Engineer: The target is an N4 Gp49/phage Sf6 gene 66 family protein from Alphaproteobacteria: MDSLKLGDAAAAAVSKTDNRVTLDSMIAKVEATEYLWPDVMPHMTICVIRLKNGFSLVGKSAPADPENFDLDLGQKFAFEDAVRQMWPLEGYALRERMAGEA

The starting antibody Fv is: VH: QVQLVQSGAEVKKPGASVKVSCKAFGYTFTDSAIHWVRQAPGQGLEWVGWIVPEIGFTKYAQKFQGRVTMTRDTSISTAYMELSRLRSDDTAVYYCARLPQSLKEGDNIVWGQGTMVTVSS VL: DIQMTQSPSSVSASVGDRVTIACRASQDIINYLNWYQQRPGKAPQLLIYAASRLQSGVPSRFSGSGSGTDFTLTINSLQPEDFATYYCQQFRQLPLTFGGGTKLEIK

Co-folded model of the target and the binder:
Amino acid sequence: MDSLKLGDAAAAAVSKTDNRVTLDSMIAKVEATEYLWPDVMPHMTICVIRLKNGFSLVGKSAPADPENFDLDLGQKFAFEDAVRQMWPLEGYALRERMAGEA
Amino acid sequence: QVQLVQSGAEVKKPGASVKVSCKAFGYTFTDSAIHWVRQAPGQGLEWVGWIVPEIGFTKYAQKFQGRVTMTRDTSISTAYMELSRLRSDDTAVYYCARLPQSLKEGDNIVWGQGTMVTVSS
Amino acid sequence: DIQMTQSPSSVSASVGDRVTIACRASQDIINYLNWYQQRPGKAPQLLIYAASRLQSGVPSRFSGSGSGTDFTLTINSLQPEDFATYYCQQFRQLPLTFGGGTKLEIK
């Protein structure tokens, strides 16, 4: 999440209007999460998110060395990987709304 | 010294809600997940859920889904667990904890002192 | 969900005895298992992580073994302060699940 928070903070610092996608706004759209730990790679965490509008995304995380497995961090990183994918989608949706308001 | 300090004991009637607080000392609150675990009198330990304080991300045990809400306030290094629609079998000690969920020795593993929640008519 | 089964549910033993507590997982959890000690009226304390690795500050009379589905906590030369309840807990996946506990009573 550090890179997502840094990107969000940088965008806020240079914004001239409130027309932007924020990290908090994306997290607020997450309705449900589910985690899977596949048997073929037990140190991998898979996170499925469902958004309030019914759209879904999948994130994943695994340490290169299985000895670095951490259940809490794996879940955090897989969730962040899923949320990162929302950014371009939300940016597109914002642009569509702005074009409709013109 | 790393420490989790919980709010005091609560007595509630069935149907009410309870909100337990857990204040962190001695470490950067956003560096570690907070787990909530409960223990009914004379019974074993039961995982309720957890929160990632940095982003507010939560996951709950299925048994509590729809009745539990975990939140945090990073400005005062405090996590919260709220349990609604209480019933008599929710009577338990509720712990917040930093738990070791890795293959390496974790730093500053700590349990709060526990908060007794009693639900009686 | 991964079910954790502990046995025995209680045991009486004398100071100096060797005590063995078993924990079985309903599916393969590799070595993703913790052991906790809980004294009456206190929060649990970590003894063993990763099935066999001793937490700093825990006496060497405690040891853990096993992998996959079958795990054992052993206390060699039981001491009076070891009167407590012991829990295993898996962290292979969520939800975190605990064994039912083993109450150790000193004769």

Where does it sit?

Analyst: With each chain numbered sequentially, heavy-chain CDR-H2 faces the target helix bearing Gln75, Lys76, Phe79 and Glu80. CDR-H3 follows target Glu67 to Leu71, and the light chain covers target Trp37, Pro42 and Phe69. All structures and binding effects here are computed, not measured.

Engineer: I claim light-chain p.Phe91Tyr with p.Leu94Tyr beats the parent sequence, our best so far. Agree or disagree?

Analyst: Disagree; predicted binding is far worse. Light-chain Phe91 originally rests against target Phe69, and light-chain Leu94 against target Trp37 and Gln75. The mutant cannot be placed reliably, and neither edit can be blamed alone.

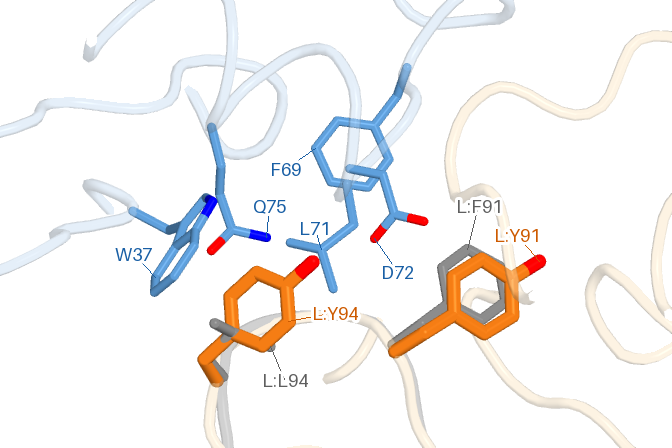
Light-chain p.Phe91Tyr and p.Leu94Tyr are overlaid on the parent pose near target Trp37, Phe69 and Gln75, with old side chains gray, new ones orange and target residues blue. These views use one predicted model apiece and draw its polar contacts as dashes; some don't hold up in repeat predictions, and the text doesn't count them.

Engineer: After heavy-chain p.Ile55Tyr, how well does it bind?

Analyst: Better, by prediction, so the edit is kept. Isoleucine touches target Met1 and Phe79. Tyrosine meets target Ile27, Phe79 and Glu80 and hydrogen-bonds to Asp2 and Glu80. A ring with a polar tip plausibly suits this acid-edged hydrophobic patch, although heavy-chain Lys59 loses its bond to the target Thr33 backbone.

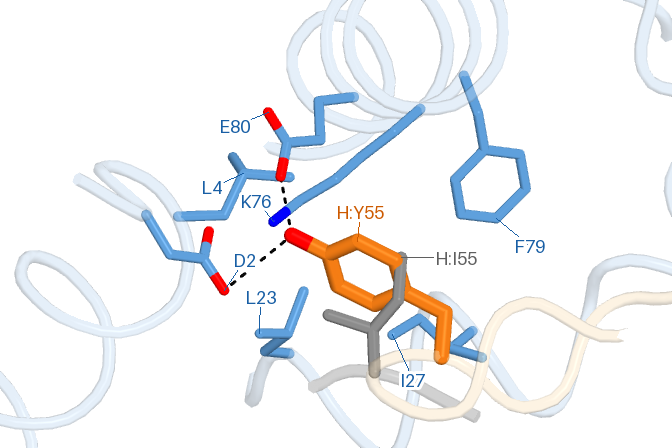
Heavy-chain p.Ile55Tyr is shown with target Asp2, Ile27, Phe79 and Glu80.

Engineer: Which binds more tightly, light-chain p.Gln93Phe or the parent sequence?

Analyst: The parent sequence is predicted to. Either side chain touches target Trp37, but the mutant loses hydrogen bonds from light-chain Arg92 to that residue's backbone and from heavy-chain Tyr55 to target Asp2. Heavy-chain Trp50 also leaves target Asp72. The ring may shift the wider interface.

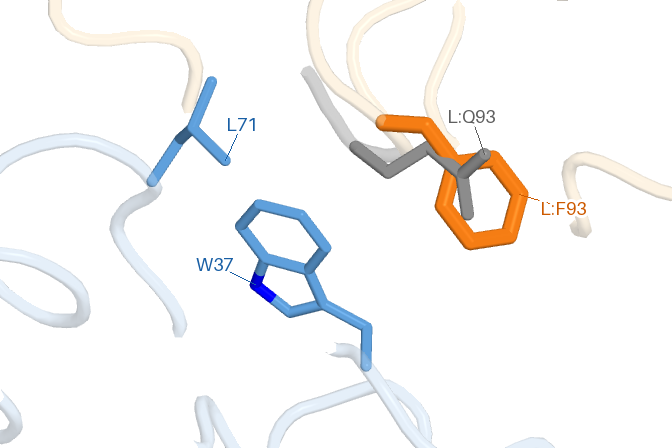
Light-chain p.Gln93Phe appears beside target Trp37 and Leu71.

Engineer: Heavy-chain p.Gln101Tyr with light-chain p.Arg92Lys improves binding. Do you agree?

Analyst: No, it is modelled as far worse, with no dependable pose. In the parent sequence, heavy-chain Gln101 touches target Leu71 and bonds to it backbone to backbone. Light-chain Arg92 engages target Trp37 and Pro42 and salt-bridges Asp39. Either edit could disturb these contacts.

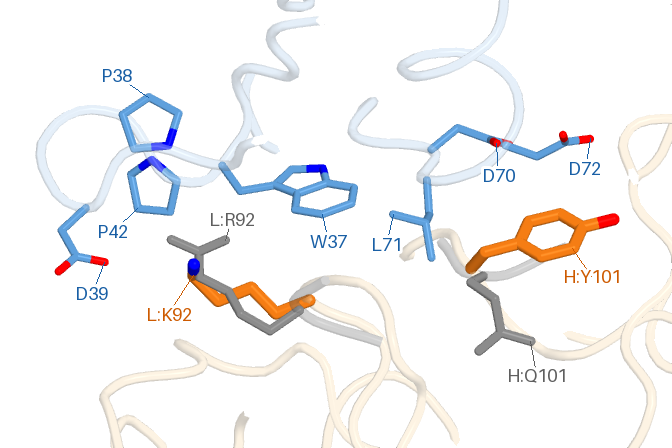
Heavy-chain p.Gln101Tyr and light-chain p.Arg92Lys are drawn with target Trp37, Asp39, Pro42 and Leu71.

Engineer: How does it fare after heavy-chain p.Glu54Asp?

Analyst: Expected binding is about the same, and the parent sequence stays. Glutamate salt-bridges target Lys76 but lies near the like charges of Asp2 and Glu80. The shorter aspartate bridges both target Lys5 and Lys76, while heavy-chain Tyr55 loses its bond to target Asp2. These effects may cancel.

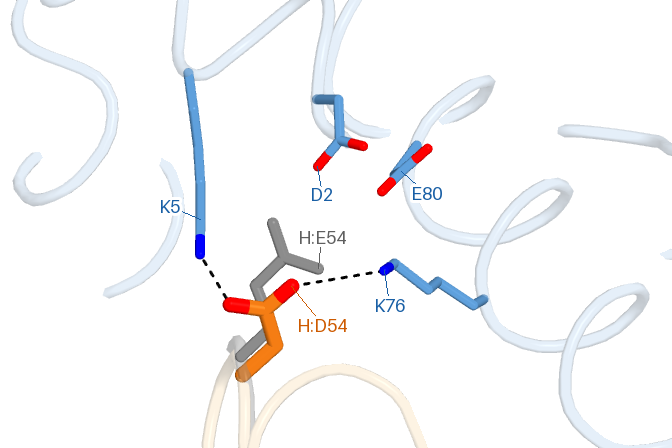
Heavy-chain p.Glu54Asp sits among target Asp2, Lys5, Lys76 and Glu80.

Engineer: Compare heavy-chain p.Leu99Tyr with the parent sequence. Which is tighter?

Analyst: The parent sequence, by a large computed margin. Leucine only grazes target Asp72, and the mutant has no trustworthy placement. So little contact doesn't explain the drop; perhaps tyrosine distorts CDR-H3.

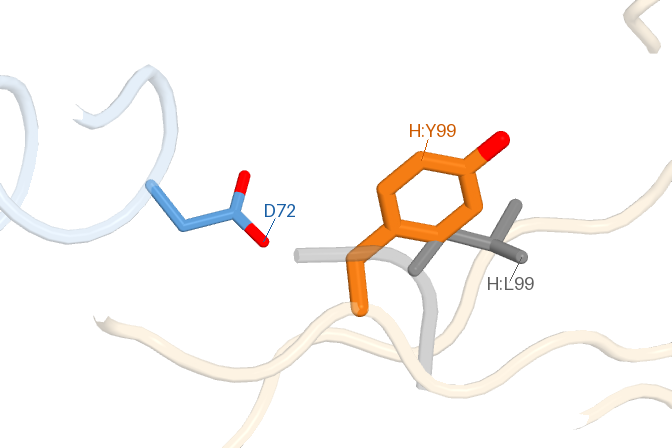
Heavy-chain p.Leu99Tyr is shown near target Asp72.

Engineer: Suppose I say heavy-chain p.Phe57Val with p.Gln101Leu makes a better binder.

Analyst: The prediction agrees, and both edits carry forward. Valine keeps the contact with target Phe79, while leucine keeps the packing and backbone hydrogen bond with target Leu71. Leucine may suit that hydrophobic neighbour, but the unchanged contacts don't reveal which edit helps.

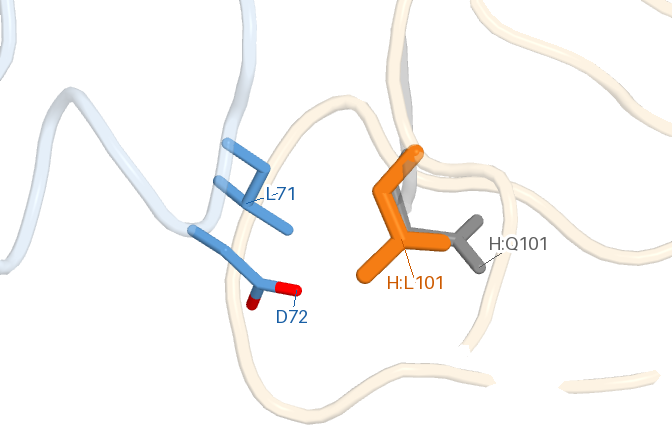
Heavy-chain p.Gln101Leu appears with target Leu71 and Asp72.

Engineer: After heavy-chain p.Leu101Lys and p.Leu103Phe, how is binding?

Analyst: Far weaker, as modelled. Lysine retains the target Leu71 contacts, reaches Asp72 and salt-bridges Asp70. Phenylalanine adds target Pro66 to the existing Glu67 contact. These gains don't explain the outcome, though partly burying a charge can cost more than a salt bridge returns.

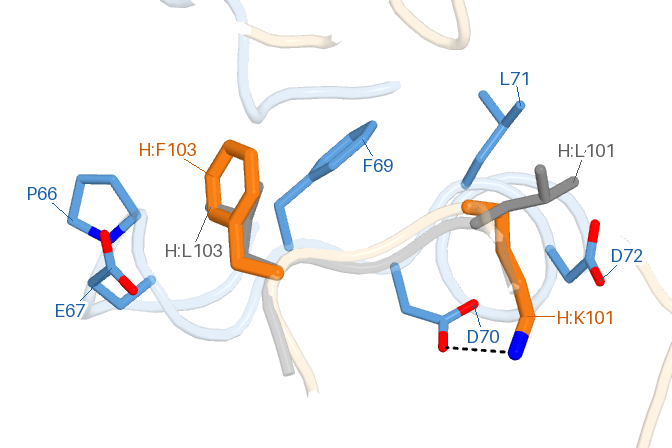
Heavy-chain p.Leu101Lys and p.Leu103Phe are drawn with target Pro66, Glu67, Asp70 and Leu71.

Engineer: Which holds the target better, heavy-chain p.Val57Tyr or the parent sequence?

Analyst: The parent sequence, by prediction. Tyrosine keeps valine's contact with target Phe79 and adds packing and a hydrogen bond with Tyr35. However, heavy-chain Tyr55 loses touch with target Phe79, suggesting that the two tyrosines of the antibody compete for room.

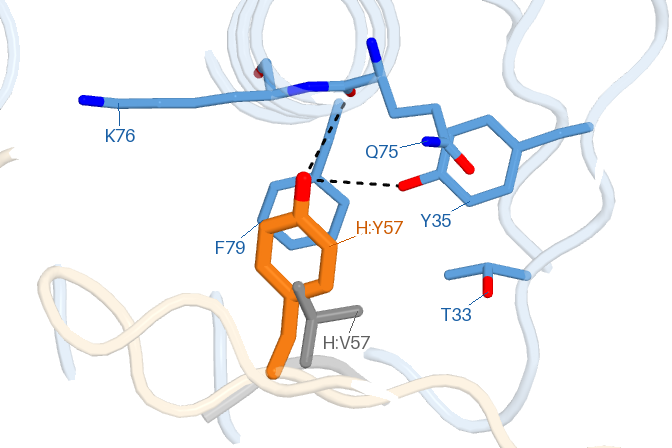
Heavy-chain p.Val57Tyr is shown with target Thr33, Tyr35 and Phe79.

Engineer: Heavy-chain p.Leu101Ile with light-chain p.Phe91Asn beats the parent sequence. Agree or disagree?

Analyst: Disagree; computed binding is far worse, and the pose is uncertain. Asparagine removes the ring that meets target Phe69, while isoleucine branches next to the backbone that bonds to target Leu71. Either could matter.

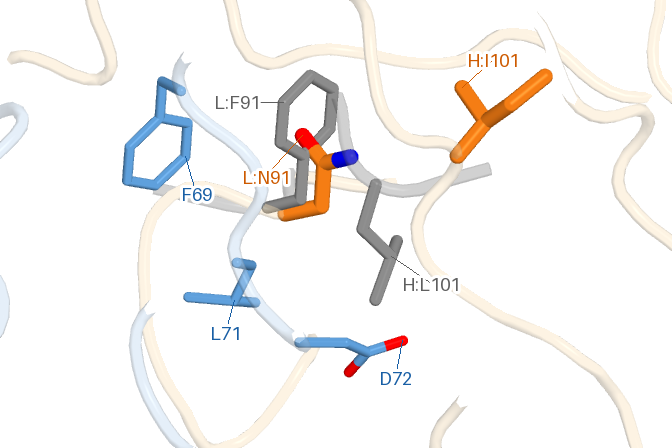
Heavy-chain p.Leu101Ile and light-chain p.Phe91Asn are overlaid on the parent pose near target Phe69, Leu71 and Asp72.

Engineer: How well does the mutant with heavy-chain p.Val57Pro and p.Leu101Ile bind?

Analyst: Far less well, the prediction says. Proline still touches target Phe79, and isoleucine keeps the target Leu71 contacts while adding Asp70 and Asp72. Heavy-chain Tyr55 loses target Lys76. Both new residues restrict backbone shape, so loop strain is possible.

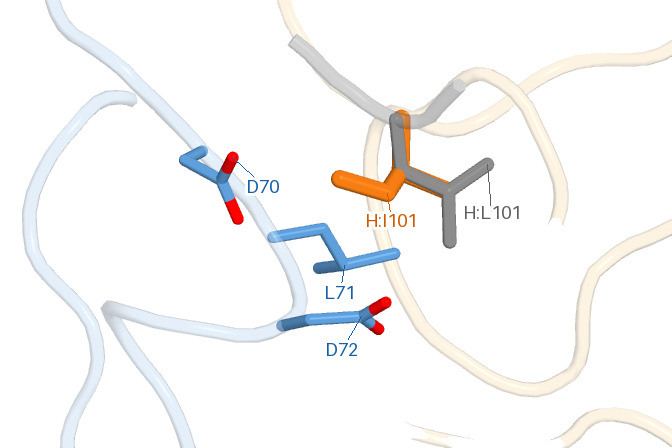
Heavy-chain p.Leu101Ile appears beside target Asp70, Leu71 and Asp72.

Engineer: Between heavy-chain p.Glu54Arg and the parent sequence, which binds more tightly?

Analyst: The parent sequence is expected to, by far. Glutamate touches target Lys5 and pairs with Lys76; the mutant has no reliable pose. Since aspartate is tolerated, these lysines probably favor an acid and repel arginine.

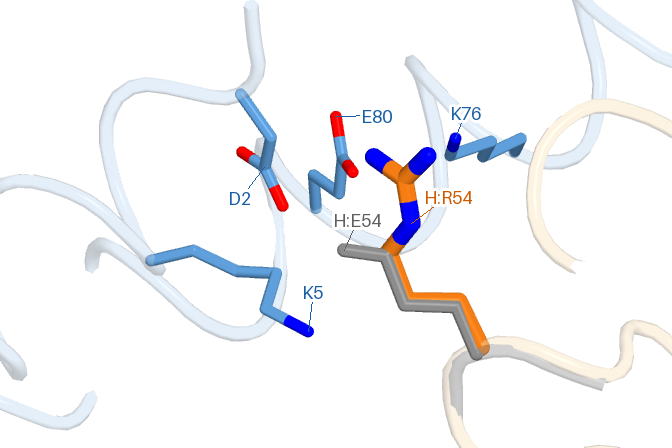
Heavy-chain p.Glu54Arg is overlaid on the parent pose near target Lys5, Lys76 and Glu80.

Engineer: Would you agree that heavy-chain p.Val52Ile with p.Tyr55Ile binds better?

Analyst: No, it is predicted to be about equal, so neither edit is kept. Heavy-chain Ile52 touches target Lys76 as valine does. Heavy-chain Ile55 retains target Ile27 and Phe79 but gives up Lys76 and Glu80. Given tyrosine's earlier advantage, the larger residue at heavy-chain 52 may compensate, but its effect isn't isolated.

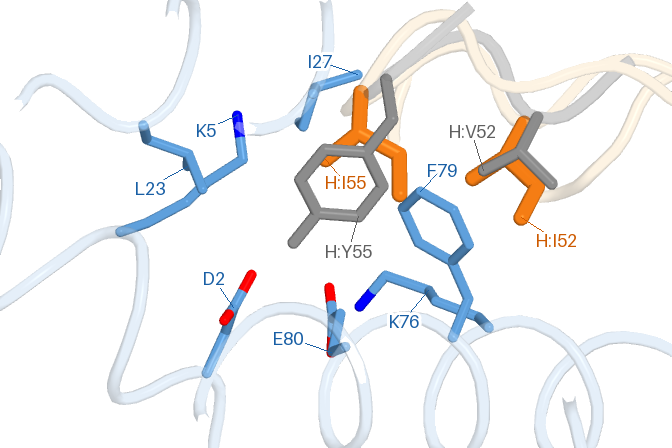
Heavy-chain p.Val52Ile and p.Tyr55Ile are drawn with target Ile27, Lys76, Phe79 and Glu80.

Engineer: What happens to binding after heavy-chain p.Tyr55His and light-chain p.Phe91Ile?

Analyst: It falls sharply in the model. Histidine touches target Met1, Ile27 and Phe79 but loses Lys76 and the Glu80 hydrogen bond. Isoleucine merely brushes target Phe69 and Leu71. Both edits may weaken packing, despite a new salt bridge from heavy-chain Lys59 to target Glu34.

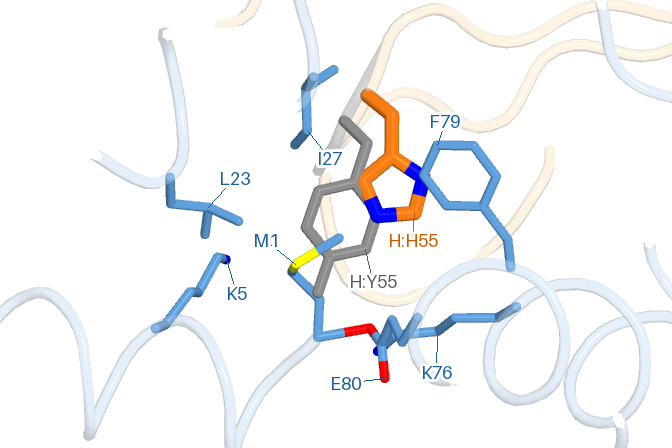
Heavy-chain p.Tyr55His is shown with target Met1, Ile27, Phe79 and Glu80.

Engineer: Compare heavy-chain p.Val52Glu plus light-chain p.Leu94Ser with the parent sequence. Which is tighter?

Analyst: The mutant, by prediction, and both edits are kept. Glutamate adds a salt bridge to the contact with target Lys76. Serine trades leucine's packing against target Trp37 and Gln75 for a hydrogen bond to Gln75. Target Lys76 also gains a backbone hydrogen bond from heavy-chain Thr30 and packing from heavy-chain Glu54, while heavy-chain Val57 reaches target Thr33. Better polar pairing is plausible, but the credit belongs to the pair.

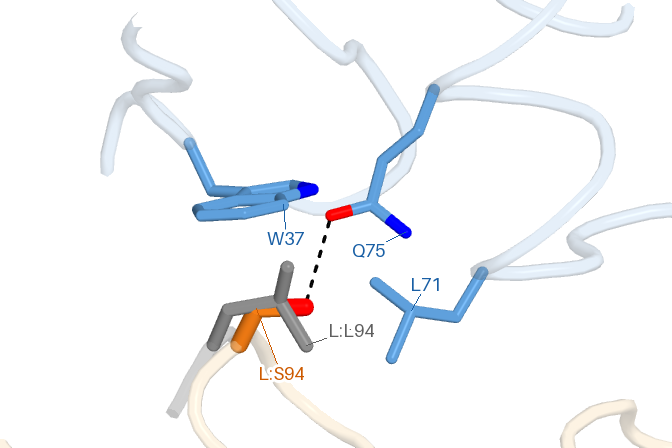
Light-chain p.Leu94Ser appears with target Trp37, Leu71 and Gln75.

Engineer: Which design is best overall?

Analyst: The one with heavy-chain p.Val52Glu, p.Ile55Tyr, p.Phe57Val and p.Gln101Leu and light-chain p.Leu94Ser. Its interface is confidently modelled, and it is predicted to bind far better than the start: VH: QVQLVQSGAEVKKPGASVKVSCKAFGYTFTDSAIHWVRQAPGQGLEWVGWIEPEYGVTKYAQKFQGRVTMTRDTSISTAYMELSRLRSDDTAVYYCARLPLSLKEGDNIVWGQGTMVTVSS VL: DIQMTQSPSSVSASVGDRVTIACRASQDIINYLNWYQQRPGKAPQLLIYAASRLQSGVPSRFSGSGSGTDFTLTINSLQPEDFATYYCQQFRQSPLTFGGGTKLEIK

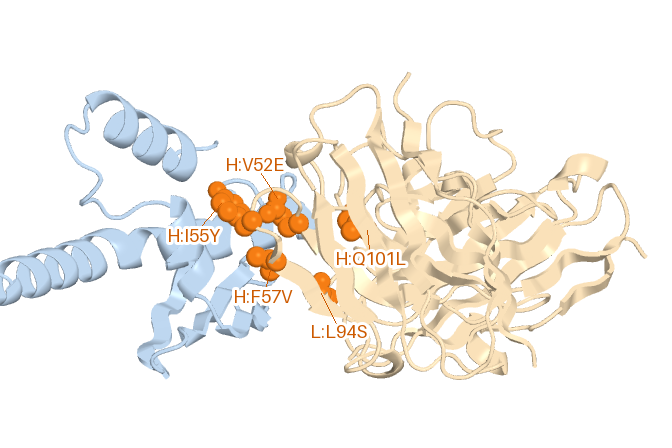
The whole final complex shows the target in pale blue, the binder in pale orange and side chains that differ from the start as orange spheres.

Engineer: What does this target want from a binder?

Analyst: The predictions favor acids at heavy-chain 52 and 54 around target Lys76 and Lys5, and tyrosine at heavy-chain 55 spanning target Ile27, Phe79 and Glu80. They also favor compact valine at heavy-chain 57, leucine at heavy-chain 101 against target Leu71, and small, polar serine at light-chain 94 beside target Gln75. Support for heavy-chain 52 and 101 and light-chain 94 comes only from paired edits.

They favor keeping light-chain Phe91 on target Phe69 and light-chain Arg92 by target Asp39, again on paired evidence. They argue against arginine at heavy-chain 54, tyrosine at heavy-chain 57 or 99, and phenylalanine at light-chain 93. Extra bulk seems best avoided where it costs neighbouring residues their contacts.